Substitutions in a nanobody designed against a bacterial Rrf2 family transcriptional regulator

Target sequence: MKLTRAGEYGIRGMLYLAMQPKDRVTLLSDISNTQNIPESYLSKIFQILTKAGLVRSHRGFKGGYTLGLPPEEITIKDIIEGIEGPIALNRCAMEESLCSEDTGCRIQDVWKDAQNAMVGVLAGTTLANLVEKSLSGGS

Starting nanobody, numbered sequentially along the chain: QVQLQESGGGLVQAGGSLRLSCKASGIILSKYHNTWYRQAPGKERELVALIDKDGDTYTVDSVKGRFTISRDNVQNTVYLEMNNLKPEDTAVYYCNARDLPRNIAYWGQGTQVTVSS

Backbone model:
């Protein structure tokens, strides 16, 4: 599994939102400038995040975004999967039909165990955790 | 139509254990984020643990290693297993299910947990 540039930018964009005052509508241009992400690319990412319910778009005189749910309920797994789809190490761990043969199915358990360990780390980290670490300036 | 019913709360001595249950009707819990929240008197409600639709879990640092969230998809029930309870865990515990794409949340009525010193 490789985290794409879209996944990285999605995480950075949402972390920026989580660090803003509650309910402040944040313009894509502000995120683009502070995070050094091309605005047109960021716009595509945030359209995907809106469809996933992770951010909410606010049409009107300025247009912008807020988080779609509390930052303590948003995991890094949620963001990655909202942008890139289900996390899988390879096609065998992703599609059971590719491992229908007896010998192939034995290695499927190893790939699924490795995938579960990686996903467990990502699901064990919330935006609220990342905001707390950033504000504390600590480890 | 949708109903979340918490149970399993009560009075327990410090160091004791409780298992909270949240049985759902009208929705299938495994299609949603399921969370346990708690609210102590005079405090804001805070998230305690989360289990997502795939069964991956998150637990806040203050209860990590003591509390475990799990889900039984056959019984359509989410659990919070609480061990080594402390007086600071005293609160009303609420079950929540959230439909992420639609941003709709369902809440239970809460169950009281009281930990005596």
């Amino acid at each position: 599994m490789k985290l794409t540039r879209a996944g990285e930018y999605g995480i950075r964009g949402m972390l920026y939102l989580a660090m803003q005052p509650k309910d402040r509508v944040t313009l894509l241009s502000d995120i683009s400038n502070t995070q050094n992400i091309p605005e047109s690319y960021l716009s595509k990412i945030f359209q995907i995040l809106t469809k996933a319910g992770l951010v909410r778009s606010h049409r009107g005189f300025k247009g912008g975004y807020t988080l779609g749910l509390p930052p303590e309920e948003i995991t890094i797994k949620d963001i990655i999967e909202g942008i890139e789809g289900p996390i899988a190490l390879n096609r065998c761990a992703m599609e059971e039909s590719l491992c229908s043969e007896d010998t192939g199915c034995r290695i499927q358990d190893v790939w699924k165990d490795a995938q579960n360990a990686m996903v467990g780390v990502l699901a064990g980290t919330t935006l609220a955790n990342l905001v707390e670490k950033s504000l504390s300036g600590g480890s | 139509q949708v109903q979340l019913q918490e149970s399993g709360g009560g009075l327990v001595q410090a160091g004791g254990s409780l298992r909270l249950s949240c049985k759902a009707s009208g929705i299938i819990l495994s299609k949603y984020h399921n969370t346990w929240y708690r609210q102590a008197p005079g405090k804001e409600r805070e998230l305690v643990a989360l289990i997502d639709k795939d069964g991956d879990t998150y637990t806040v640092d203050s209860v990590k290693g003591r509390f475990t969230i799990s889900r039984d998809n056959v019984q359509n029930t989410v659990y919070l297993e609480m061990n080594n309870l402390k007086p600071e865990d005293t609160a009303v515990y609420y079950c929540n299910a959230r439909d992420l794409p639609r941003n709709i949340a369902y809440w239970g009525q809460g169950t009281q947990v009281t930990v005596s010193s």

All structures and changes in binding described here were computed, and none was checked by experiment.

Mutant 1. The Asp56Phe variant was predicted to be a much weaker binder than the reference, the best design so far, which was then the starting nanobody. In CDR2, Asp56 had formed a salt bridge with the target's Lys77 and rested against its Ala123. Phenylalanine removed the charge and added bulk, but the mutant could not be placed reliably on the target, so the cause of the loss remained uncertain.

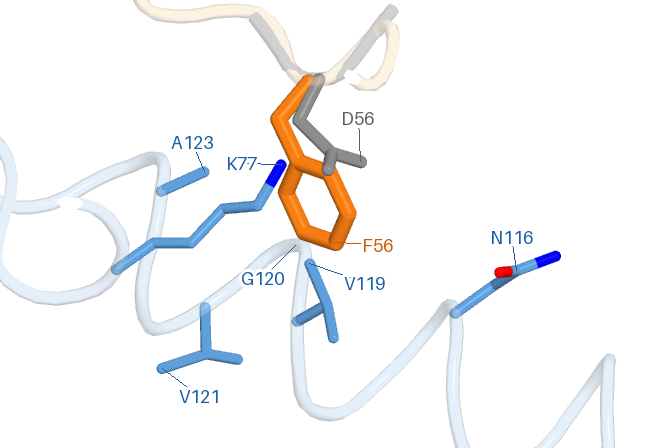
Asp56Phe laid onto the earlier design's pose near target Lys77, Asn116, Val119, Gly120, Val121 and Ala123, with the old side chain gray, the new one orange and target residues blue. The close-ups each come from a single predicted structure, whose polar contacts are dashed; some don't hold up in repeat predictions, and the text doesn't count them.

Mutant 2. Computed binding strength for Asn96Phe was far lower than for the reference. Asn96, at the base of CDR3, had only grazed the target's Glu73. No dependable bound structure emerged for the mutant. A large aromatic ring may have been hard to accommodate so close to that carboxylate.

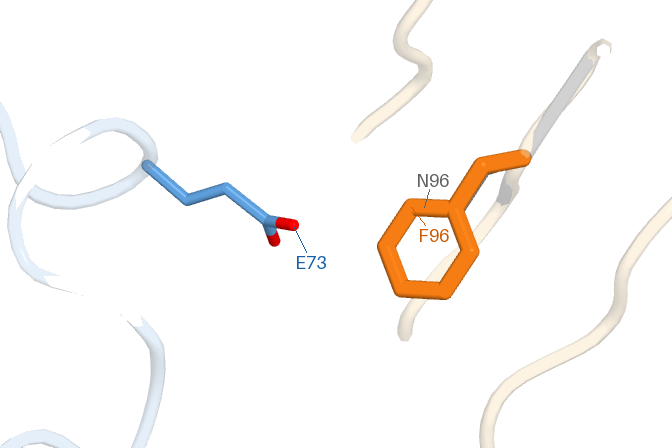
Asn96Phe laid onto the earlier design's pose beside target Glu73.

Mutant 3. Leu100Ile + Ala105Asp was predicted to be unfavorable for binding. Both positions lay in CDR3, where Leu100 had packed against Leu69 in a target loop and Ala105 had made no lasting contact. The mutant's binding mode was uncertain, and the loss could not be assigned to either the altered branching or the added charge. The starting nanobody remained the reference.

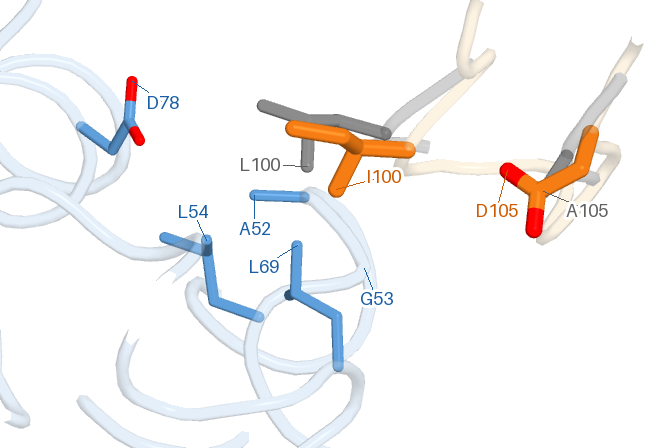
Leu100Ile + Ala105Asp, shown with target Ala52, Gly53, Leu54, Leu69 and Asp78.

Mutant 4. Carrying Asn96Ser, the nanobody was probably a stronger binder than the reference, by prediction. Asparagine had brushed the target's Glu73, whereas serine made no persistent contact, so no new interaction accounted for the gain. Together with the phenylalanine result, this suggested that a small side chain suited the position, perhaps by leaving room around Glu73. The mutant became the reference.

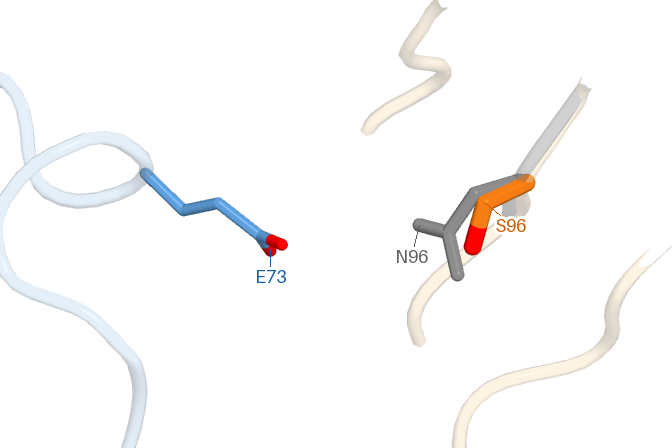
Asn96Ser beside target Glu73.

Mutant 5. According to the structural model, Thr57Ser + Arg98His greatly decreased binding. Thr57 in CDR2 had lightly touched the target's Ala123 and Gly124, while Arg98 in CDR3 had lain against its Leu69 and formed a salt bridge with its Glu73. The mutant had no well-defined position on the target. Histidine, shorter and mostly uncharged, would be a poor replacement in that ion pair, although the two substitutions were not tested separately.

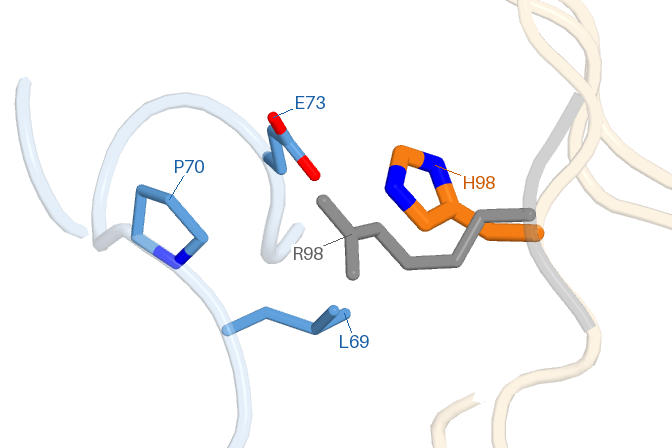
Arg98His, shown with target Leu69, Pro70 and Glu73.

Mutant 6. With His33Arg + Leu100Ile, the nanobody was expected to bind more tightly. His33 in CDR1 had made a hydrogen bond to the target's Asp78. Arginine, longer and positively charged, formed a salt bridge there and also hydrogen-bonded to the backbone of Glu73. Ile100 kept leucine's contact with the target's Leu69 and added Gly53.

Elsewhere, the binder's Asp56 now packed against target Lys77 and its Pro101 against target Ala52. Its Leu47 and Leu50 lost their packing on target Glu72 and Glu73, respectively, and its Tyr58 lost a hydrogen bond to target Asn129. The interface had thus readjusted, and neither substitution could be credited alone. Both were carried into the new reference, along with Ser96.

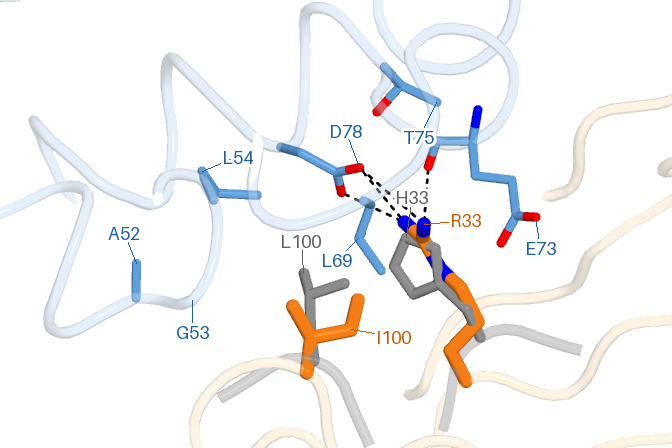
His33Arg + Leu100Ile, shown with target Ala52, Gly53, Leu54, Leu69, Glu73, Thr75 and Asp78.

Mutant 7. The Asn103Asp variant was predicted to bind about as well as the reference. Asn103 in CDR3 had made only glancing contact with Arg56, on a target strand, and aspartate turned this into a salt bridge. The attraction may have been offset by the cost of stripping water from the charged groups. The substitution was not retained.

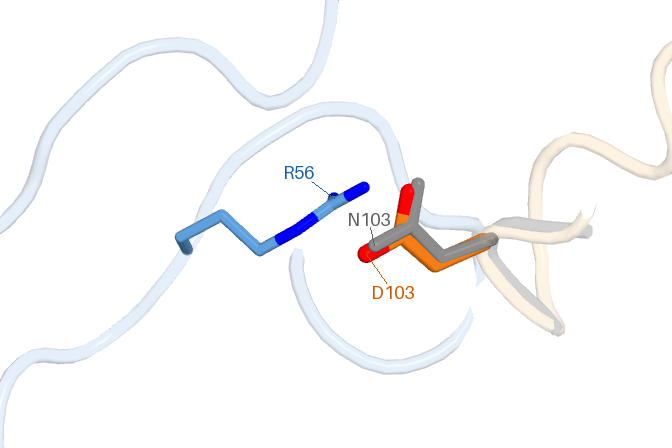
Asn103Asp beside target Arg56.

Mutant 8. Modelled binding strength for Ile100Phe was far lower than for the reference. Isoleucine had fitted against the target's Gly53 and Leu69. Phenylalanine still met Leu69 but exchanged Gly53 for Leu54. Since both side chains were hydrophobic, the difference probably lay in shape, with these target loops accepting a compact aliphatic group more readily than a broad, rigid ring.

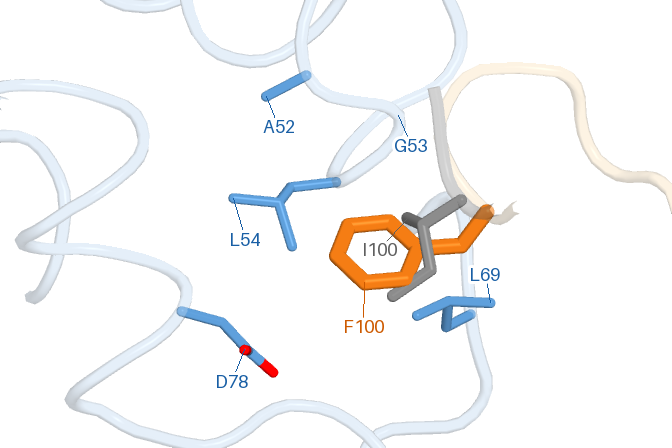
Ile100Phe, shown with target Ala52, Gly53, Leu54, Leu69 and Asp78.

Mutant 9. Pro101Glu was computed to be unfavorable for binding. Proline in CDR3 had rested on Ala52 in a target helix, and glutamate did the same, so the contacts did not explain the decline. Proline restricts the backbone, and its removal may have loosened the loop that presented the binder's Arg98 and Ile100.

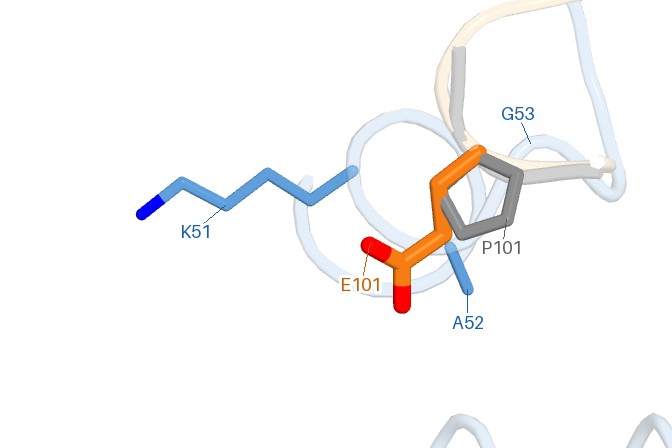
Pro101Glu, shown with target Lys51, Ala52 and Gly53.

Mutant 10. Carrying Asp56Phe, now on top of Arg33, Ser96 and Ile100, the nanobody was predicted to be a stronger binder than the reference. Aspartate had packed against the target's Lys77 and paired with its charge. Phenylalanine gave up the salt bridge but kept the packing and spread across Asn116, Val119, Gly120 and Ala123. The small glycine and alanine residues plausibly left a shallow, nonpolar bed on the helix for the ring.

The same substitution had fared very poorly in mutant 1, so its effect depended on the background. The intervening changes may have anchored the nanobody well enough to spare the salt bridge. This mutant became the reference.

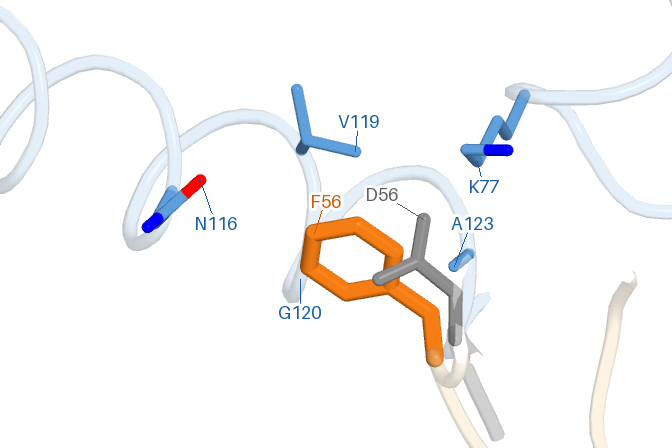
Asp56Phe, shown with target Lys77, Asn116, Val119, Gly120 and Ala123.

Mutant 11. In the structural model, Pro101Phe sharply decreased binding. Proline had sat against the target's Ala52, but no trustworthy complex was obtained with phenylalanine. Both a charged and an aromatic replacement had now done worse, consistent with a need for proline's compact shape or its constraint on CDR3.

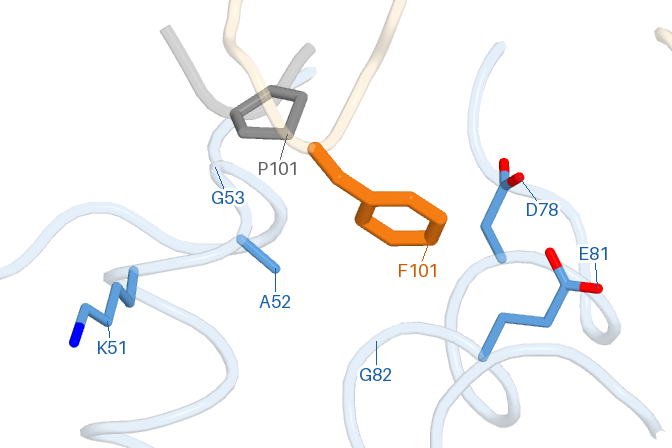
Pro101Phe, shown with target Lys51, Ala52, Gly53, Asp78, Glu81 and Gly82.

Mutant 12. With Phe56Ser, the nanobody was expected to bind far less tightly. Serine made a hydrogen bond to the target's Lys77 but lost the ring's packing there and along Asn116, Val119, Gly120 and Ala123. The binder's Asp52 also came near the like charge of target Asp78. A small polar group apparently supplied neither the nonpolar coverage of phenylalanine nor the ion pair of aspartate.

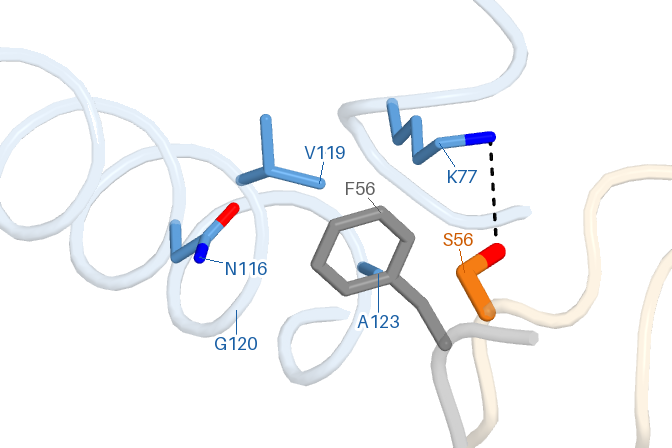
Phe56Ser, shown with target Lys77, Asn116, Val119, Gly120 and Ala123.

Mutant 13. The Arg33Asn variant was predicted to be a much weaker binder than the reference. Arginine had linked the target's Asp78 side chain and Glu73 backbone, and with asparagine the binding mode became uncertain. This single substitution showed the importance of Arg33 in this background, probably because a short, neutral amide lacked both its reach and its charge.

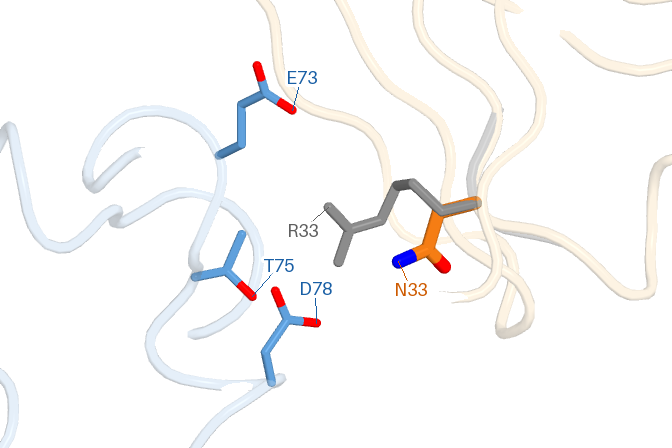
Arg33Asn laid onto the earlier design's pose near target Glu73, Thr75 and Asp78.

Mutant 14. Computed binding strength for Arg33Phe + Leu50Arg was lower than for the reference. Phe33 only skimmed the target's Asp78, losing both the salt bridge and the backbone hydrogen bond. In CDR2, where Leu50 had just touched target Glu73, Arg50 took over the pairing with Asp78. The binder's Arg98 meanwhile lost its packing on target Leu69. Supplying the charge from another position seemed not to replace everything Arg33 had done, though the two effects could not be separated.

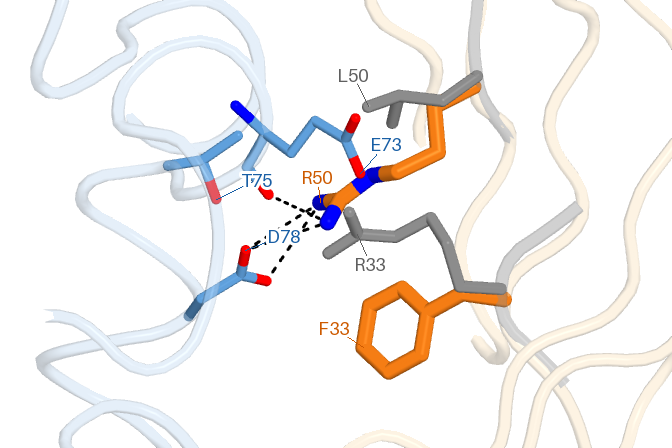
Arg33Phe + Leu50Arg, shown with target Glu73, Thr75 and Asp78.

Mutant 15. Leu50Asp was predicted to be unfavorable for binding. Leucine's marginal contact with the target's Glu73 disappeared, and aspartate found no steady partner. So small a change in contacts explained little, but a negative charge facing an acidic part of the target may have been repelled. The reference was unchanged.

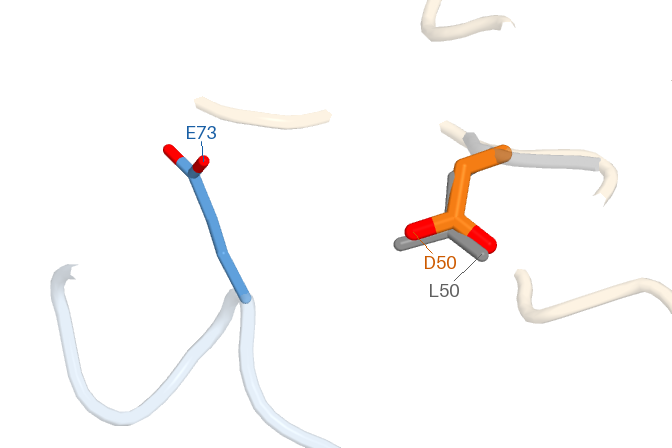
Leu50Asp beside target Glu73.

The best design overall was mutant 10, carrying His33Arg + Asp56Phe + Asn96Ser + Leu100Ile. It was predicted to bind far better than the starting nanobody, with a confidently modelled interface.

Final sequence: QVQLQESGGGLVQAGGSLRLSCKASGIILSKYRNTWYRQAPGKERELVALIDKDGFTYTVDSVKGRFTISRDNVQNTVYLEMNNLKPEDTAVYYCSARDIPRNIAYWGQGTQVTVSS

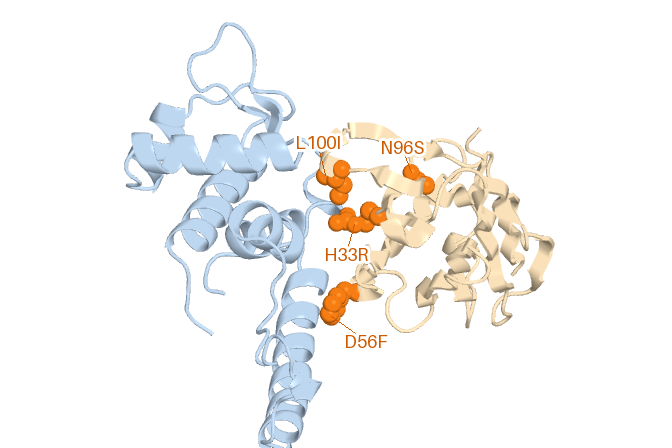
The whole final complex, with the target pale blue, the binder pale orange and the side chains that differ from the start as orange spheres.

The predictions favored a binder that matched the target's charges with side chains of sufficient reach. Arg33 engaged target Asp78 and the Glu73 backbone, Arg98 paired with target Glu73, and Asp52 and Asp54 paired with target Lys77. Around these, the binder's Tyr37 hydrogen-bonded to target Glu73, Leu47 packed on target Glu72 and Glu73, and Tyr58 lay on target Gly124 and Thr126. Of these binder residues, only Arg33 was tested by a single substitution.

At the nonpolar sites, the predictions favored an aromatic ring at binder position 56, over the target helix from Asn116 to Ala123, but only once Arg33, Ser96 and Ile100 were in place. They also favored a compact aliphatic residue at 100 against target Gly53 and Leu69, proline at 101 against target Ala52, and a small residue at 96. They argued against phenylalanine at 96, 100 or 101, glutamate at 101, serine at 56, aspartate at 50 and the loss of arginine at 33. An extra salt bridge from position 103 to target Arg56 brought no predicted benefit.